User: My target is the ligand-binding domain of Xenopus laevis ephrin type-B receptor 3, and my binder is a nanobody. Where do they meet?

Target: EETLMDTKWTTSELAWVAYPDSGWEEVSGYDEASNPIRTYQVCNVRDSNQNNWLRTQFIPRQDVQRVYVELKFTVRDCNSLPNLRGSCKETFNFFYYESDSDSASADSPFWMENPYIKVDTIAPDESFSRRDSGRVNTKIRSFGPISRAGFYLAFQDLGACVSLISVRVFFKKCPRTTA

Starting nanobody: EVQLLESGGGEVQPGGSLRLSCAASGFTLSDYWMSWYRQAPGKQREWVSTILTDGRTHYAESVKGRFTISRDNAKNTLYLQMSSLRAEDTAVYYCAAEVAPPSGIFIPSSKQMDYWGQGTLVTVKP

Backbone model:
Amino acid sequence: EETLMDTKWTTSELAWVAYPDSGWEEVSGYDEASNPIRTYQVCNVRDSNQNNWLRTQFIPRQDVQRVYVELKFTVRDCNSLPNLRGSCKETFNFFYYESDSDSASADSPFWMENPYIKVDTIAPDESFSRRDSGRVNTKIRSFGPISRAGFYLAFQDLGACVSLISVRVFFKKCPRTTA
Amino acid sequence: EVQLLESGGGEVQPGGSLRLSCAASGFTLSDYWMSWYRQAPGKQREWVSTILTDGRTHYAESVKGRFTISRDNAKNTLYLQMSSLRAEDTAVYYCAAEVAPPSGIFIPSSKQMDYWGQGTLVTVKP
């Protein structure tokens, strides 16, 4: 494995782009050893019509064709939350967007599937989430083949209570394909 | 029935000290992550300090070195010892509880609190 990007590398703000501003928020937290960590969270479970997007910085491809993404996150069980008024969700969606340059802005590309390509719906482990709300989940997803100069990752919340604790982007060490 | 009741607020001169208490009933305080938040007039509610179930403590940068969070499990009571008080510490102080997640990763978030107290006013005179 060789890592292209890891949110644990920074000691400063991640400064990802969130839309709308009322959705995902960068929050400093602490791991089990009391080391500071930079996270993103959203928990607008008491509001309706949630469509909250979060996009990483531009990640250069560095000649890889298949990208692996490790997500560490928590999701609150909807039944554990007081005073719910809206539709509460327990999943969020994971997307990517390839680009030949670091050209994305708050207005472009549009915050939607197509041009963003959905990788998967991300959910906590069912056997633990019912009794241990807030347990840290680790999920790995991959996408490819990719061919542009780089890419963005994006996350969409439709009304869950999520803390995105870390994102690690890596590729597997294999001889580079020459065909 | 869960209740959190803060007490110990009042008026104090700059540089003074106060100790806030939060009596918990209806749950075992040591099974929860226990926090203090504060809200100054015209401002949003602000995280102050948290004590985790394993005893680790965390503080907002603005209060580090001046405030100490503690608990007494036998009395089911949370404390905030405030010293070197400043005018900007004037606020209503709230006790809050969150069911401790098994991970032990702490991220302060008022939106995820399970229970809130009614608050106690601290006024630091100019």

Advisor: The site centres on target strands carrying V27 to D31 and T39 to C43, flanked by loops bearing R76 and D132 to R135. The nanobody's CDR3 loop supplies most contacts, helped by CDR2. Numbering runs sequentially along each chain, without an antibody scheme. All structures and binding outcomes here are computed estimates, and none has been measured.

User: What does the first trial, H58F, do?

Advisor: Binder H58, in CDR2, rests against target Y30 and S34. Predicted binding is essentially unchanged. Phenylalanine touches the same residues, suggesting either ring serves. The starting design remains the parent, meaning the best design so far.

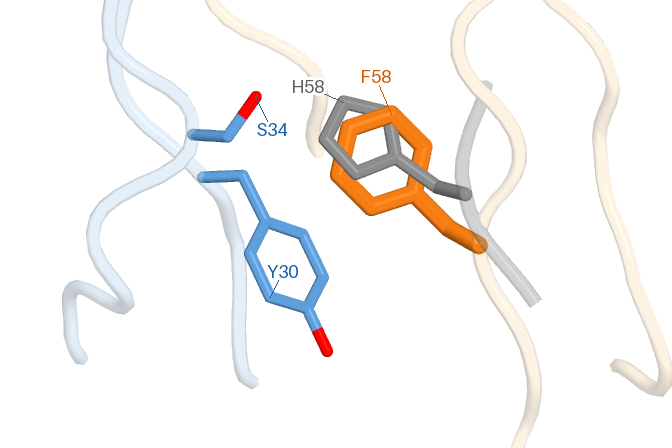
H58F beside target Y30 and S34, with the old side chain gray, the new one orange and target residues blue. These views use one predicted model apiece and draw its polar contacts as dashes; the discussion ignores those that don't recur across predictions.

User: And F106L, in CDR3?

Advisor: Binder F106 lies against target Y30, and their backbones share a hydrogen bond. The mutation brings a predicted gain and joins the parent. Leucine keeps both interactions, so the contacts don't explain the improvement, though a smaller hydrophobic side chain may fit more easily.

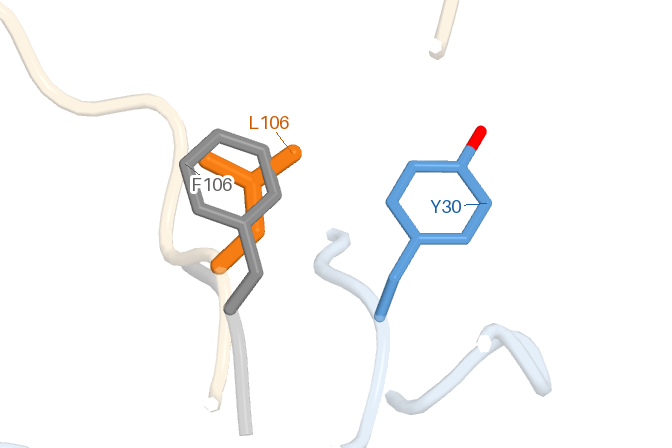
F106L beside target Y30.

User: What about K111T?

Advisor: Binder K111 touches target C43 and hydrogen-bonds to N44. The prediction stays level, so the parent keeps lysine. Threonine retains only the C43 contact, but binder S103 gains a hydrogen bond to the target G134 backbone, perhaps compensating.

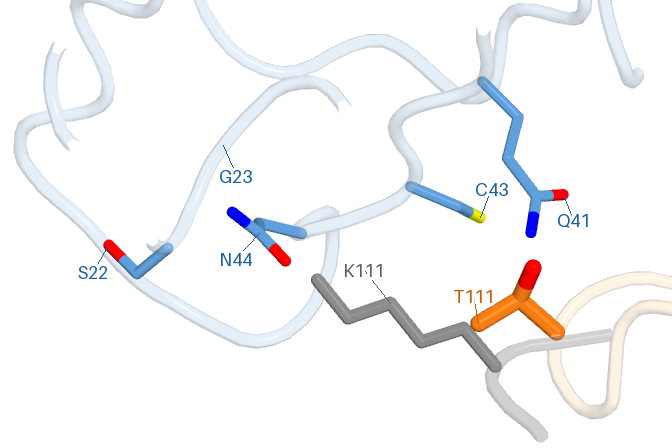
K111T near target Q41, C43 and N44.

User: How do V99P, P102T and L106F fare together?

Advisor: Binder V99 has no steady contact, P102 meets target G134 and R135, and L106 pairs with target Y30. The result is a predicted loss, and the parent stands. T102 only grazes the target loop, while binder I105 loses target D31 and I165. Undoing the leucine mutation plausibly contributes, but the effects aren't separated.

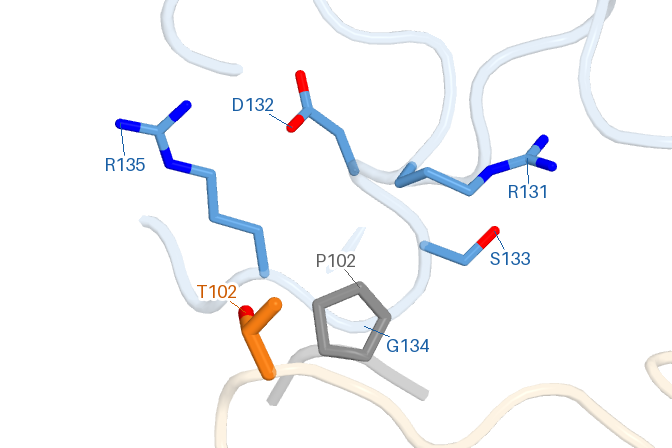
P102T by the target loop from R131 to R135.

User: And P102Y with L106Q?

Advisor: These replace the same proline, by target G134 and R135, and the leucine on target Y30. A large predicted loss follows, so neither is kept. The nanobody cannot be placed reliably, leaving no contacts to explain why.

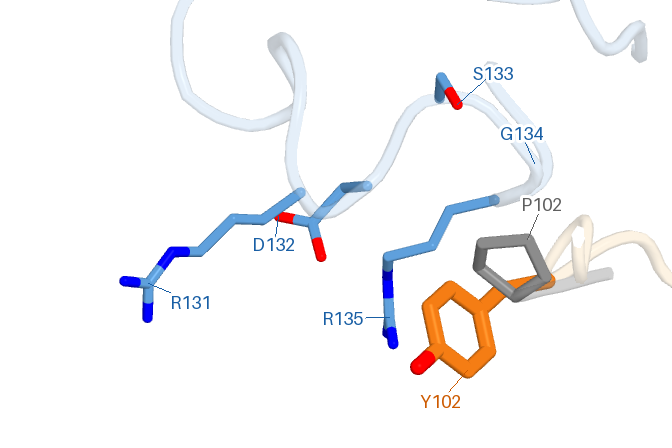
P102Y with target R131 to R135.

User: What happens with H58L, I107H and D114L?

Advisor: In the parent, H58 touches target Y30 and hydrogen-bonds to target S34, I107 touches target V27, and D114 forms a salt bridge with target R76. The predicted loss is large, and the parent stays. The binding geometry is uncertain. Losing a ring, a hydrophobic contact and a charge pair together may be too much.

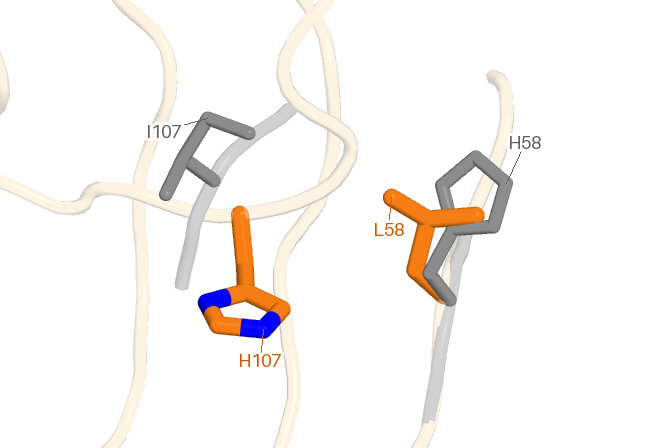
I107H and H58L, with the old binder overlaid on the new pose and no target residue near enough to draw.

User: What about H58F with P108I?

Advisor: Binder H58 sits against target Y30 and S34, while P108, in CDR3, touches target S28. This pair gives a predicted gain and becomes the parent. F58 keeps its packing but loses the hydrogen bond to S34. I108 lies along target S28, G29 and Y30 and forms a backbone hydrogen bond with S28. Since H58F alone is neutral in the starting design, isoleucine is the likelier cause, perhaps because it offers the backbone NH that proline lacks.

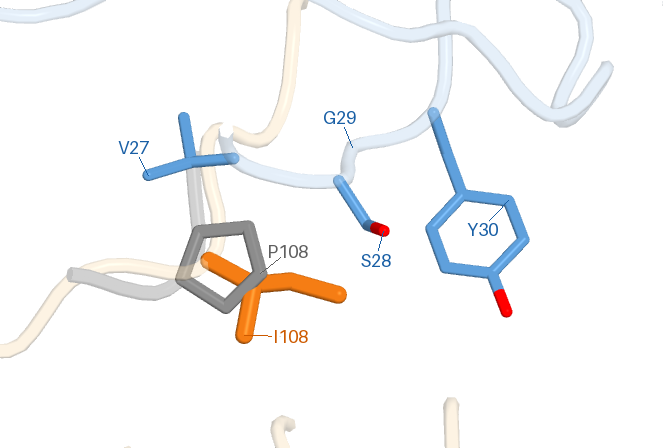
P108I along target V27 to Y30.

User: And F58Y with I105P?

Advisor: Binder F58 contacts target Y30 and S34, and I105 contacts target D31 and I165. Predicted binding hardly moves, so neither is adopted. Y58 adds a hydrogen bond to target S34, and P105 trades target D31 for I37 while keeping I165. Both may be tolerated, or their effects may cancel.

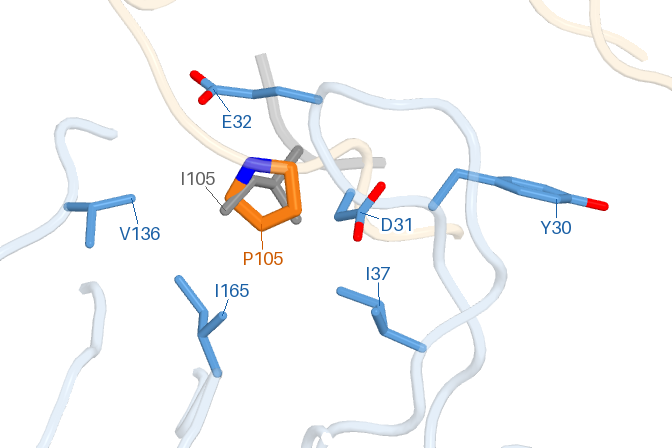
I105P among target D31, E32, I37 and I165.

User: What does I108L do?

Advisor: Binder I108 runs along target S28 to Y30. There is no appreciable predicted change, and isoleucine stays. Leucine loses the Y30 contact but preserves the backbone bond to S28, suggesting the exact branching matters little.

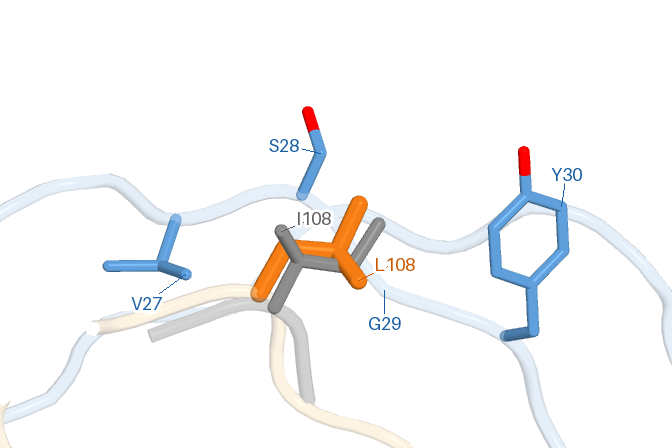
I108L beside target V27 to Y30.

User: How about P102D with L106F?

Advisor: Binder P102 now touches target G134, and L106 still pairs with target Y30. This trial shows a slight predicted loss and is set aside. F106 keeps the Y30 interactions, while D102 sits near the likewise negative target D132. Repulsion, the bulkier ring or both could be responsible.

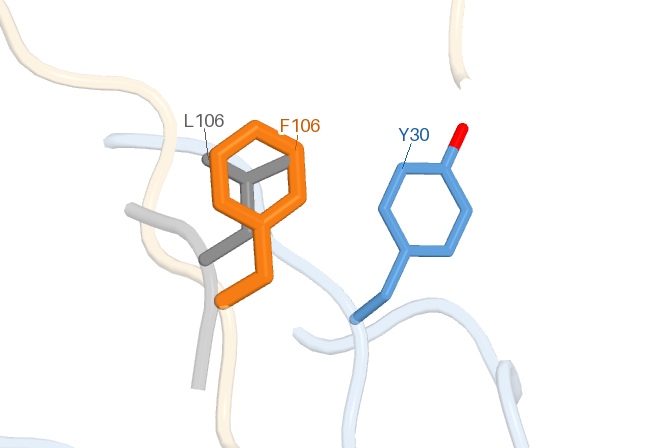
L106F against target Y30.

User: And S109L?

Advisor: Binder S109 hydrogen-bonds to target Q41. This single mutation causes a large predicted loss, so serine stays. No dependable arrangement of the complex emerges. Leucine removes the hydroxyl and adds bulk, so the position probably needs something small, polar or both.

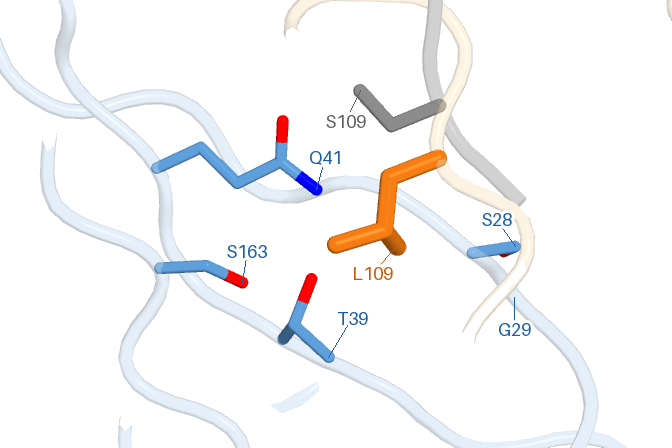
S109L near target S28, T39, Q41 and S163, with the old binder overlaid on the new pose.

User: What comes of F58N, I105Y and I108Y?

Advisor: Binder F58 meets target Y30 and S34, I105 meets target D31 and I165, and I108 follows target S28 to Y30. Together the mutations produce a large predicted loss and are dropped. The pose is too uncertain to interpret, although the tyrosines might crowd the interface.

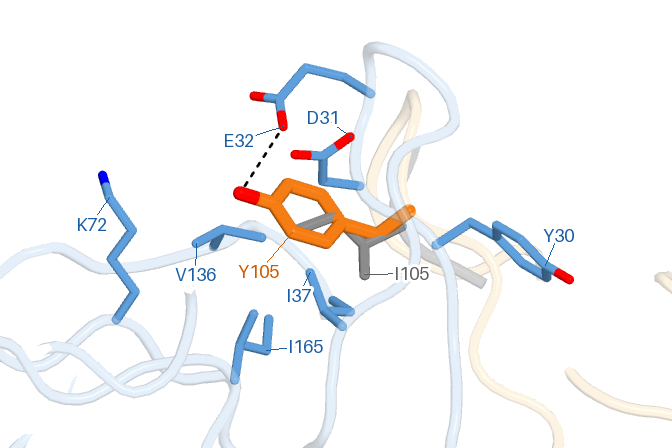
I105Y with target D31, I37, V136 and I165.

User: And F58Y, P102K and I108E?

Advisor: The parent has F58 on target Y30 and S34, P102 on target G134, and I108 along target S28 to Y30. It's a predicted loss, leaving the parent in place. Y58 hydrogen-bonds to target S34 and K102 to the target R131 backbone. E108 keeps its backbone bond but loses target Y30. A charge may suit that strand poorly, though this trial doesn't isolate it.

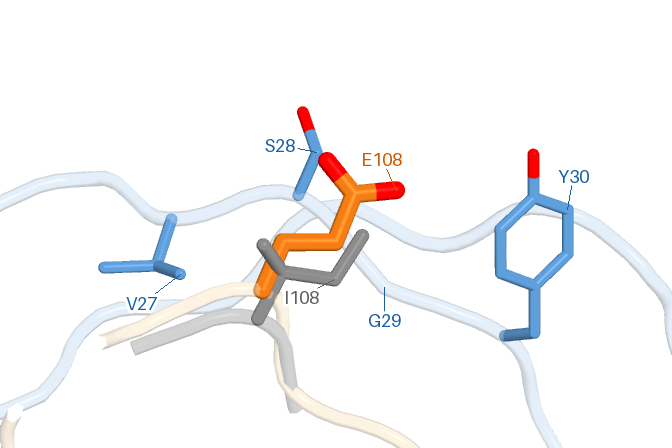
I108E alongside target V27 to Y30.

User: What about F58M with G104K?

Advisor: Binder F58 leans on target Y30 and S34, while G104 only brushes target Y30 to E32. The pair yields a predicted loss and isn't carried forward. M58 loses target S34, and K104 makes no firmer contact than glycine. Either the ring or glycine's flexibility may be missed.

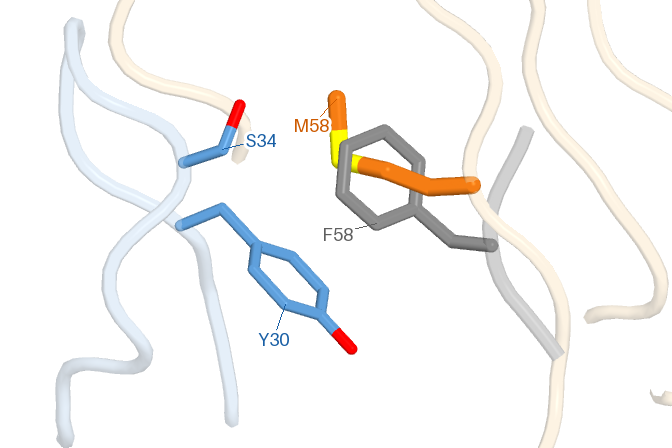
F58M beside target Y30 and S34.

User: How do D31T, P102K and Q112L fare?

Advisor: The binder's own D31, in CDR1, has no lasting contact, P102 touches target G134, and Q112 hydrogen-bonds to target Q41. A predicted gain brings all three into the parent. T31 still makes no steady contact. K102 lies against target D132, S133 and R135, and neighbouring binder S103 gains a backbone hydrogen bond with target G134. L112 rests on target Q41, its backbone bonding to target R76. A closer fit to both target loops may explain the gain, but no single mutation can be credited.

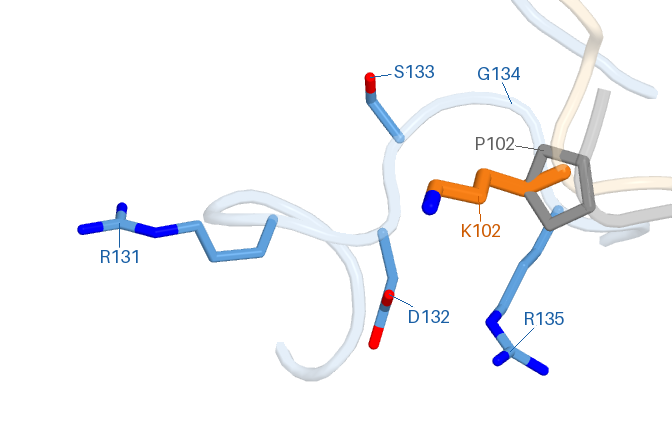
P102K by target R131 to R135.

User: And F58V, I108P and L112G?

Advisor: Binder F58 contacts target Y30 and S34, I108 target S28 to Y30, and L112 target Q41 and R76. The outcome is a large predicted loss, so the parent holds. V58 and P108 each retain only target Y30, and G112 scarcely reaches target R76. Reduced packing and the missing backbone bond to target S28 probably contribute.

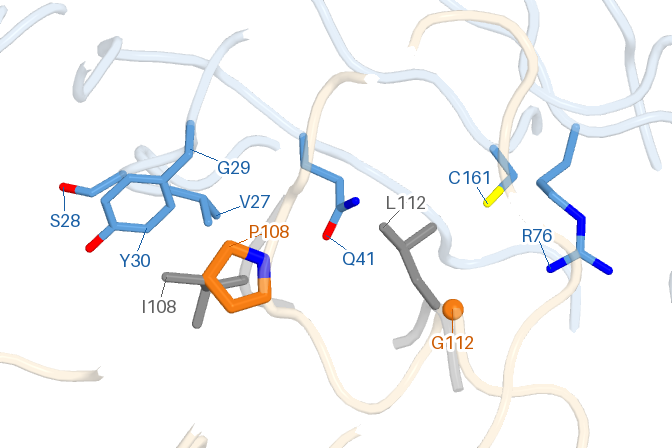
I108P and L112G with target V27 to Y30, Q41, R76 and C161.

User: Which design is best overall?

Advisor: The one carrying D31T, H58F, P102K, F106L, P108I and Q112L. It shows a large predicted gain over the start, with a confidently modelled interface.

Its sequence: EVQLLESGGGEVQPGGSLRLSCAASGFTLSTYWMSWYRQAPGKQREWVSTILTDGRTFYAESVKGRFTISRDNAKNTLYLQMSSLRAEDTAVYYCAAEVAPKSGILIISSKLMDYWGQGTLVTVKP

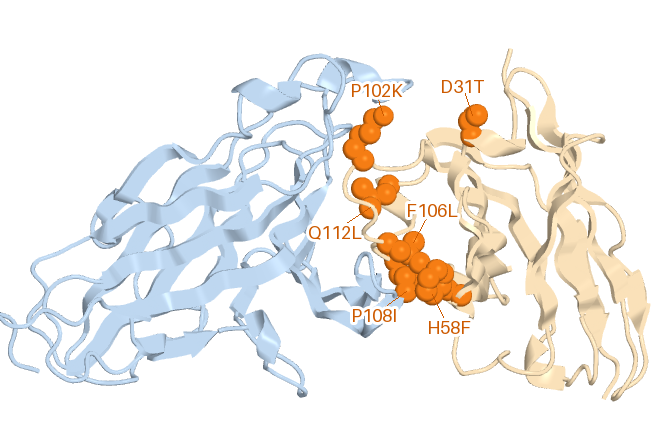
The whole final complex, with the target pale blue, the binder pale orange and side chains differing from the start as orange spheres.

User: So what does this target want from a binder?

Advisor: The predictions favor a CDR3 that pairs its backbone with target S28 and Y30, using leucine at binder position 106 and isoleucine or leucine at 108. They also favor keeping binder S109 against target Q41, and an aromatic ring at binder 58 against target Y30 and S34.

Binder K102, by the loop around target D132, and L112, on target Q41, are favored as part of a combination. Binder I105 and I107 add hydrophobic contacts and D114 pairs with target R76, though none is tested alone. Binder 111 accepts lysine or threonine.

The predictions argue most directly against leucine at binder 109 and, less strongly, phenylalanine at 106. Combined mutations also suggest avoiding proline, glutamate or tyrosine at 108, a negative charge at 102, glycine at 112 and loss of the ring at 58.